The target is a cyclic nucleotide-binding domain-containing protein from Bradyrhizobium.

Target sequence: MTFEPGNAKTAVQSAWKGLDRRVFPAGATIFAEGELGTIAYILLRGDVTIFVGYGTAQQRALTELKPGQMFGVHALMAGAQRAASAFTKGGCELLAVSEEKLKQKLDEADPFLRYWVDYLSKRIIDLSTQ

Starting minibinder: MTEKQIKKLKSKLLFLNELVKRLLENGGKIFSMEDIVELAKEKDPEMLKKFKNFREIIPEYSEESYKEIGEIVKKVLEEQENQ

The predicted pose of the binder on its target:
């Protein structure tokens, strides 16, 4: 018997204690492709869908996130615009992770992991701007 | 964007988000170099090519650490070729 719901909630409380909680109403755009971003999020409750080309004829949903998943990291790491839009159909509750908090944790990480995060961020920029 | 480009973008975004989440949940704890290399083999094989220039990319390691990393990468790549 697994305790995944209880374990996931306990781990979230332990790792994320003190982070700001944010609520977005149904139909909200959490952030839009092309915006400068300083906050990443973790989905606590509700739904979030990630889009490219949002609001255009070429709109494509990349994924529907599940509670516990993080998103919006790329803009913070690359010092760049959002590579995708984030939208909630039914509303959601998020934890906000500031750029400062994220950089603090990355500075504590193994140098290879810092390089890897930066490498992925640059690859995303290349894919987004082609 | 082509369908292939969209899949690559999705893959990279999801992996970046997951990697950073794991770092934050673990309190910034460092995974073993074996775990890191295995993760690269499984999730981001293009990263394995970077190990050839690892000393230039990550100058913070000691010479002993570079030697250890080199042995781990060699072992992992040999296992892949034997599969």

All structures and binding effects here are computed predictions, not measurements, and may be mistaken.

What does L9I+L39K do to the starting binder, our first incumbent? The modelled interface deteriorates sharply. Binder L9 rests against target L127, and L39 against target W116, but the variant cannot be placed reliably. Branching near the backbone of a helix, or a charge beside the tryptophan, could be responsible.

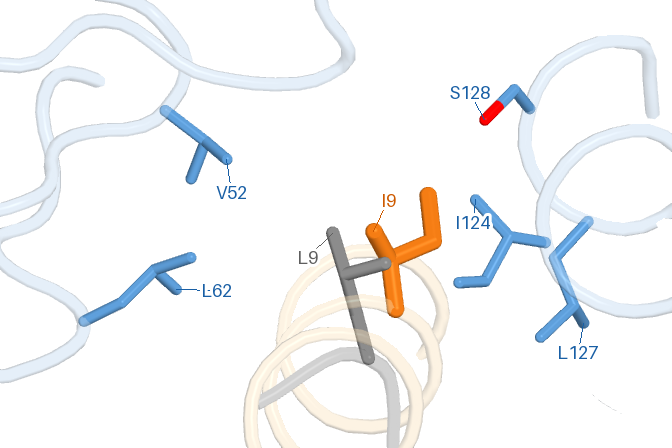
L9I near target L62, I124 and L127, with the old side chain gray, the new one orange and target residues blue. Each close-up shows one of several predicted models, with close polar atoms joined by dashes; only those that persist from model to model count as bonds in the text.

How does K21M+Y61N fare? It comes out behind in the prediction. Methionine keeps target M70 and reaches I42, but gives up the lysine's contact with W16 and its hydrogen bond to the G68 backbone. The shorter asparagine loses the tyrosine's hydrogen bond to target D110 and its packing against P111. Either loss could matter.

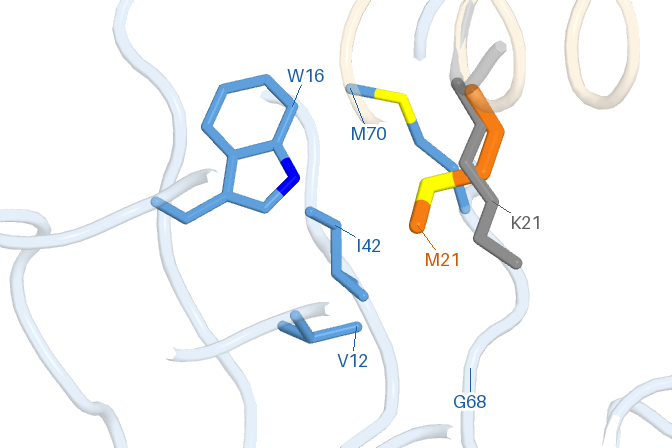
K21M with target W16, I42, G68 and M70.

What about G28A+I57L? The modelled interface holds level, and the incumbent stays. Alanine gives a binder loop a new contact with target A109, while leucine in the third helix only grazes target Y115, which isoleucine sat against. The changes may cancel, or both may be minor.

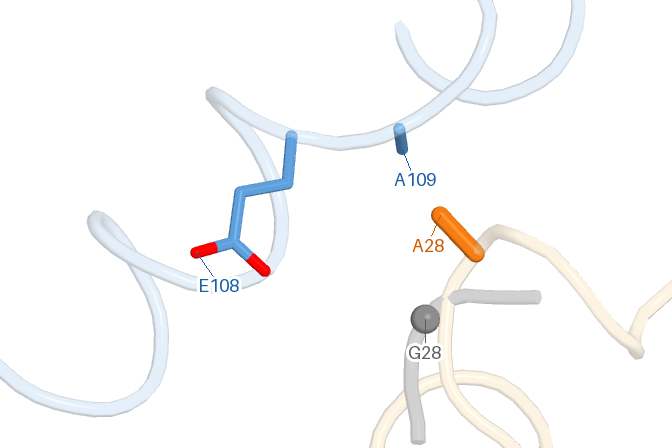
G28A beside target E108 and A109.

Where does L23Y+M47L lead? Far behind in the prediction. Binder L23 nestles against target L106 and L113, and M47 lies among target F112, Y115, W116 and Y119. The variant has no dependable binding arrangement. Tyrosine may be too bulky for the first site, or leucine less adaptable than methionine in the second.

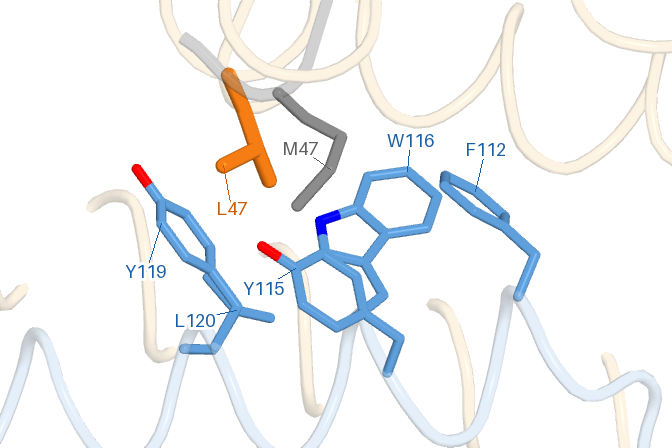
M47L, with the binders superimposed, among target F112, Y115, W116 and Y119.

How does the first helix respond to L19V+L24I? The modelled interface deteriorates. Binder L19 meets target W116 and V117, whereas the shorter valine merely brushes L113 and V117. Isoleucine at 24 keeps target W16, L102 and K105 but loses M70. Leucine's shape probably suits at least one of these sites better.

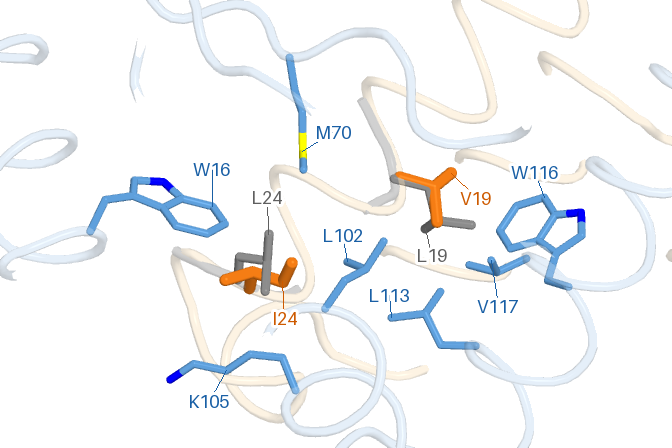
L19V+L24I with target W16, M70, L102, K105, L113, W116 and V117.

What happens with M33P+F51M? The pair comes out ahead in the prediction and becomes the incumbent. Binder M33 hardly reaches target D110, but proline sits against both D110 and F112, near the start of the second helix, where its ring is generally easy to accommodate. Flexible M51 keeps the phenylalanine's contact with target F112 and adds W116. Either replacement, or both, may supply the gain.

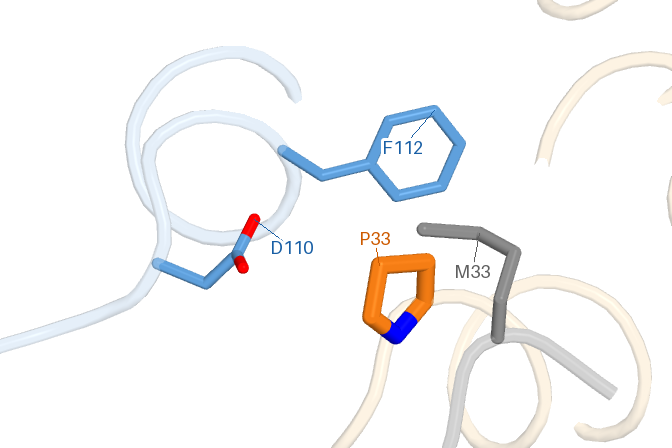
M33P, with the binders superimposed, beside target D110 and F112.

What follows from F31L+M51L? The modelled interface deteriorates. Leucine in the loop at 31 loses the phenylalanine's contact with target L113, and leucine at 51 keeps target F112 but not W116. Binder P33 also loses its hold on target D110 and F112, suggesting that this whole region settles differently.

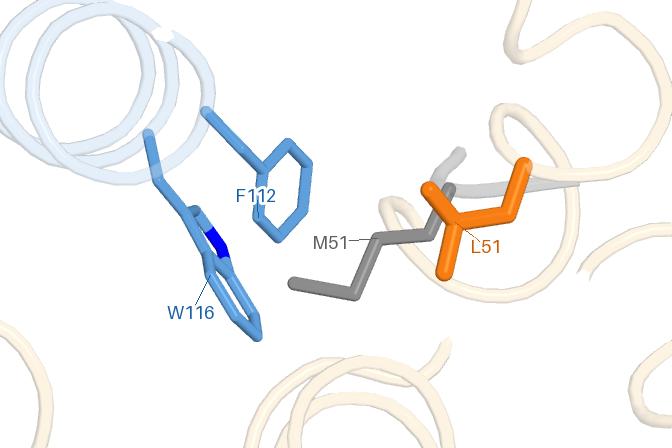
M51L with target F112 and W116.

And F15A+E60D? The prediction is about even, so neither is kept. Alanine still meets target L120, as the phenylalanine does. Aspartate, shorter than glutamate, loses the salt bridge to target R114 and the contact with P111. Neither the ring nor the salt bridge seems essential, though binder L19 and L39 gain contact with target W116 and may compensate.

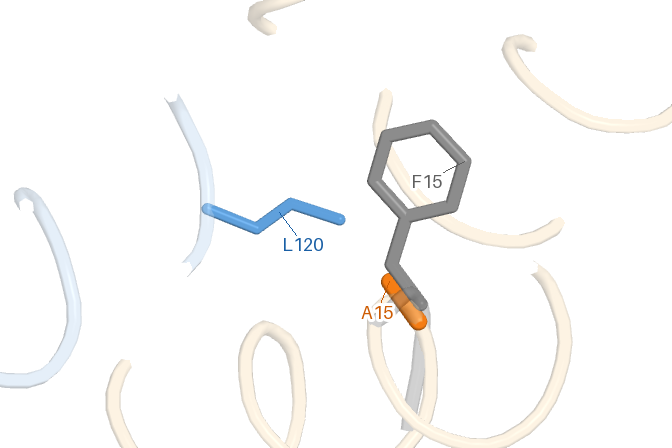
F15A next to target L120.

What comes of L19N+F31Y? The modelled interface deteriorates severely. In the incumbent, L19 lies against target L113 and V117, and F31 also meets L113. The variant finds no trustworthy placement. Both replacements bring polar groups to an oily patch, where shedding water without finding a hydrogen-bond partner is likely costly.

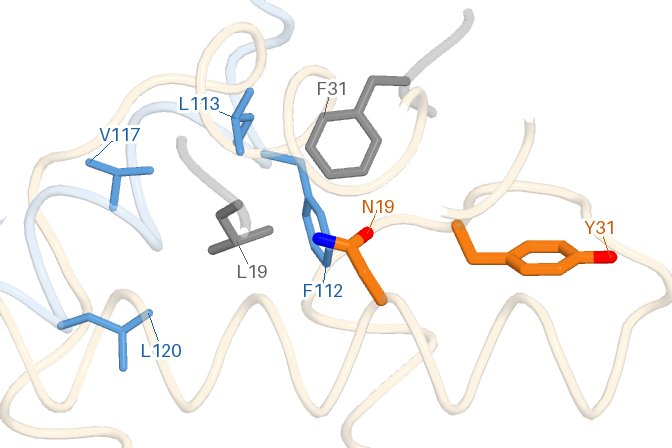
L19N+F31Y, with the binders superimposed, near target F112, L113, V117 and L120.

What does I58V do on its own? It comes out behind in the prediction. In the loop after the third helix, isoleucine spans target P111, F112 and Y115, while valine retains only Y115. Nearby, binder E60 loses its salt bridge to target R114, and Y61 its packing against D110. The missing methyl group apparently helps seat the whole loop.

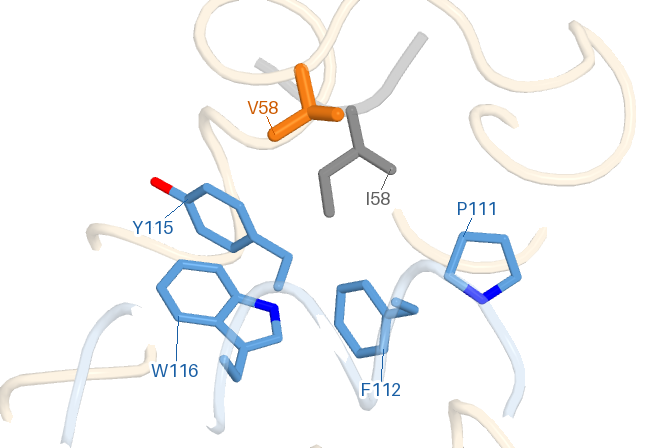
I58V with target P111, F112, Y115 and W116.

How about E25L? The modelled interface is essentially unchanged, and the incumbent remains. Glutamate and leucine both lean on target W16 from the first helix. Since removing the charge makes little difference, this position seems tolerant.

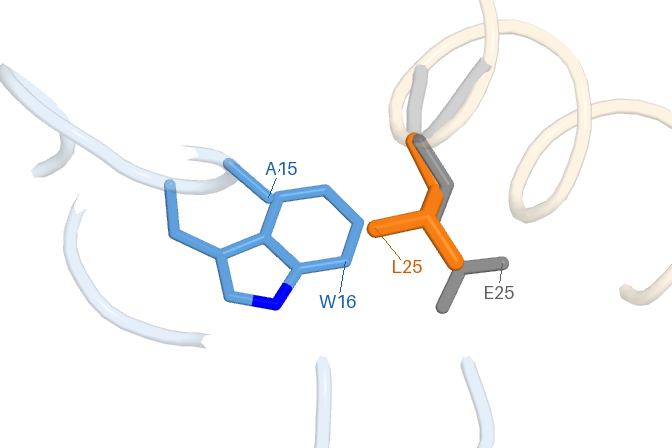
E25L beside target A15 and W16.

How does L9Y+F15M compare? It falls behind in the prediction. Tyrosine keeps target I124 and L127, trades L62 for V52, A83 and S128, and hydrogen-bonds to the A83 backbone. Methionine keeps target L120 and adds W116. These richer contacts do not explain the result, though binder K12 loses target R123 and L19 loses L113.

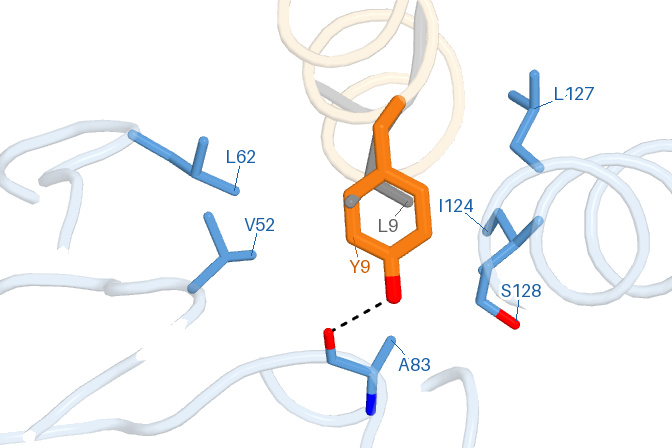
L9Y with target V52, L62, A83, I124, L127 and S128.

What is the effect of V20I? The modelled interface improves, and this variant takes over as incumbent. Both side chains sit in the first helix against target M70, V73, L102 and V117. With the partners unchanged, the likely explanation is that isoleucine's extra methyl group fills this hydrophobic hollow more snugly.

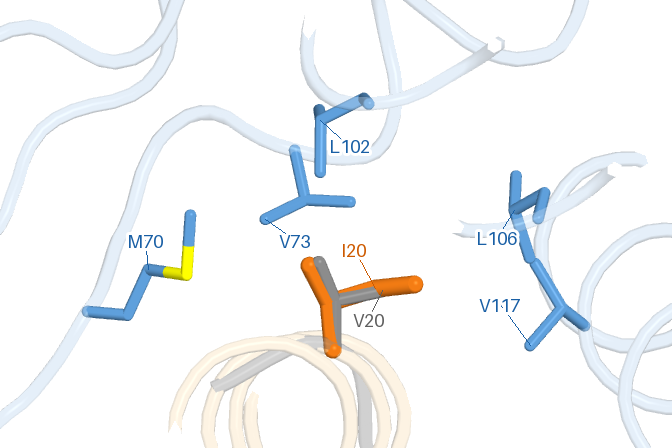
V20I among target M70, V73, L102, L106 and V117.

How does the third helix take M47A+K50H? The modelled interface deteriorates. Binder M47 reaches target W116, Y119 and L120, but alanine reaches only W116. Histidine gains a hydrogen bond to target Y119 while losing the lysine's contact with W116. The new bond probably cannot repay the lost nonpolar coverage.

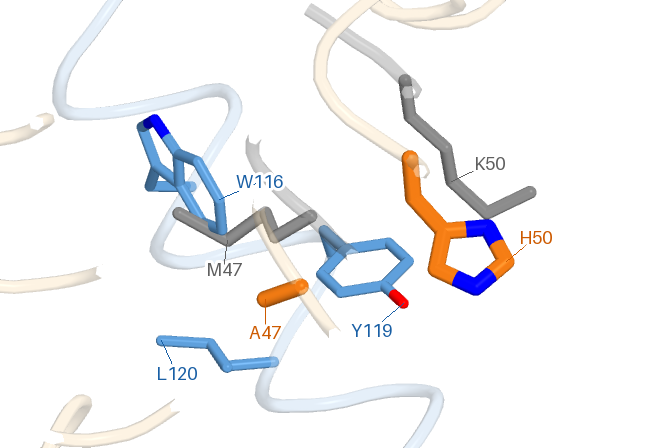
M47A+K50H with target W116, Y119 and L120.

Where does L16F+P33I land? Behind the incumbent in the prediction. Phenylalanine keeps the leucine's partners, target V73, H74, V117, L120 and I124, and adds M77 and S121. Isoleucine at 33 keeps target F112 but loses D110. The ring may crowd a site already filled, or the proline may be missed; this round cannot separate the two.

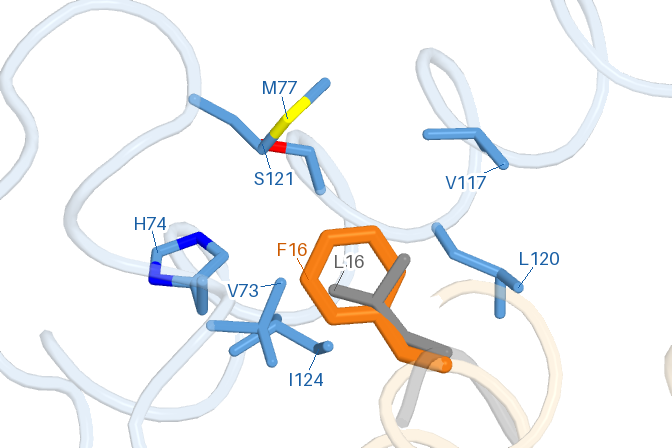
L16F among target V73, H74, M77, V117, L120, S121 and I124.

What does S32T bring? The modelled interface deteriorates. Neither residue makes lasting contact with the target, so the contacts offer no explanation. The position lies just before the second helix, and threonine might alter how that helix begins.

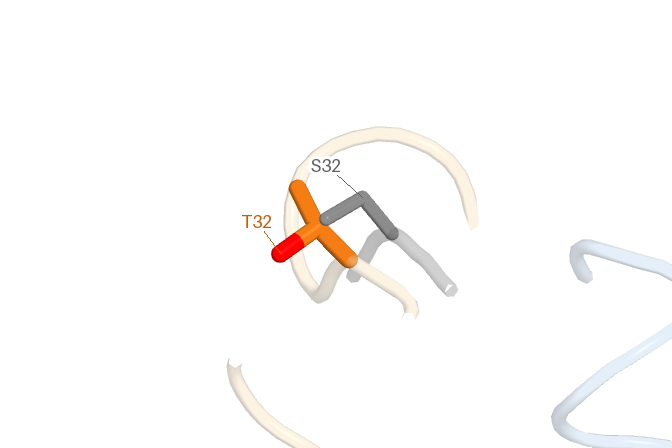
S32T, with no target residue close enough to be drawn.

What about F31I? It draws level in the prediction and is not adopted. Isoleucine preserves the phenylalanine's contact with target L113, so an aromatic ring appears unnecessary in this loop position. Leucine loses that contact when paired with M51L, so not every nonpolar residue need be equivalent.

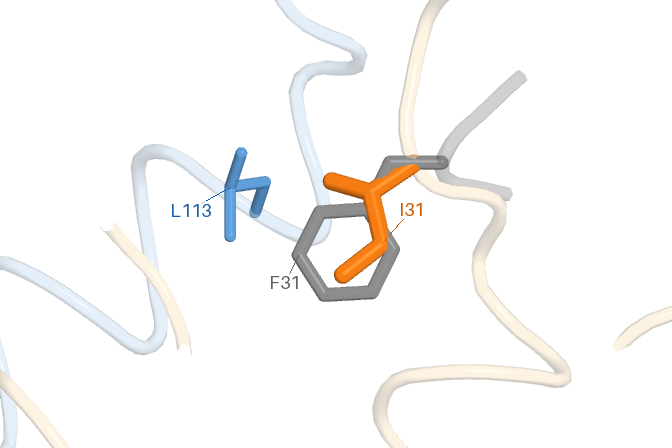
F31I beside target L113.

The best design overall carries M33P+F51M+V20I. It comes out far ahead of the start in the prediction, with a confidently modelled interface.

Final minibinder: MTEKQIKKLKSKLLFLNELIKRLLENGGKIFSPEDIVELAKEKDPEMLKKMKNFREIIPEYSEESYKEIGEIVKKVLEEQENQ

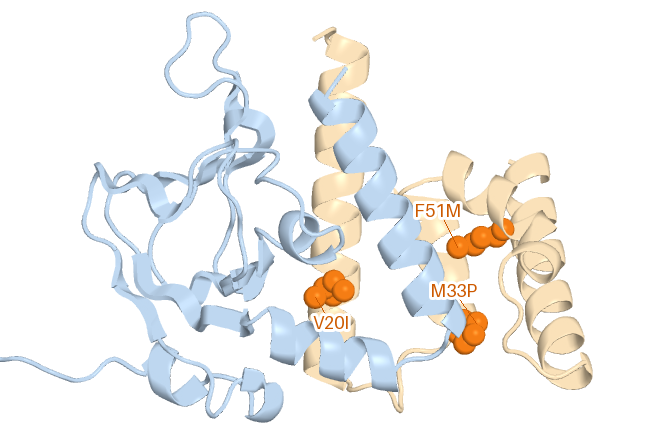
The final complex, with the target pale blue, the binder pale orange and the side chains that differ from the start as orange spheres.

So what does this target want? The predictions favor closely fitted nonpolar side chains along the binder's first helix: leucine at 9, 16, 19, 23 and 24, and isoleucine at 20. Together they cover a surface that includes target M70, V73, L102, L113, V117, L120 and I124.

Around target F112, Y115, W116 and Y119, the predictions favor proline at binder position 33 together with methionine at 51, long side chains at 47 and 50, and isoleucine rather than valine at 58. Serine is preferred to threonine at 32. K21 and Y61 are worth keeping, though they are tested only together, while 15, 25 and 60 look more forgiving and 31 accepts phenylalanine or isoleucine.

The predictions argue against putting polar groups on the oily patch, shortening well-seated side chains, or adding large rings at 9, 16 and 23, although most of these warnings come from paired replacements. Against this target, a snug fit appears to matter more than touching additional residues.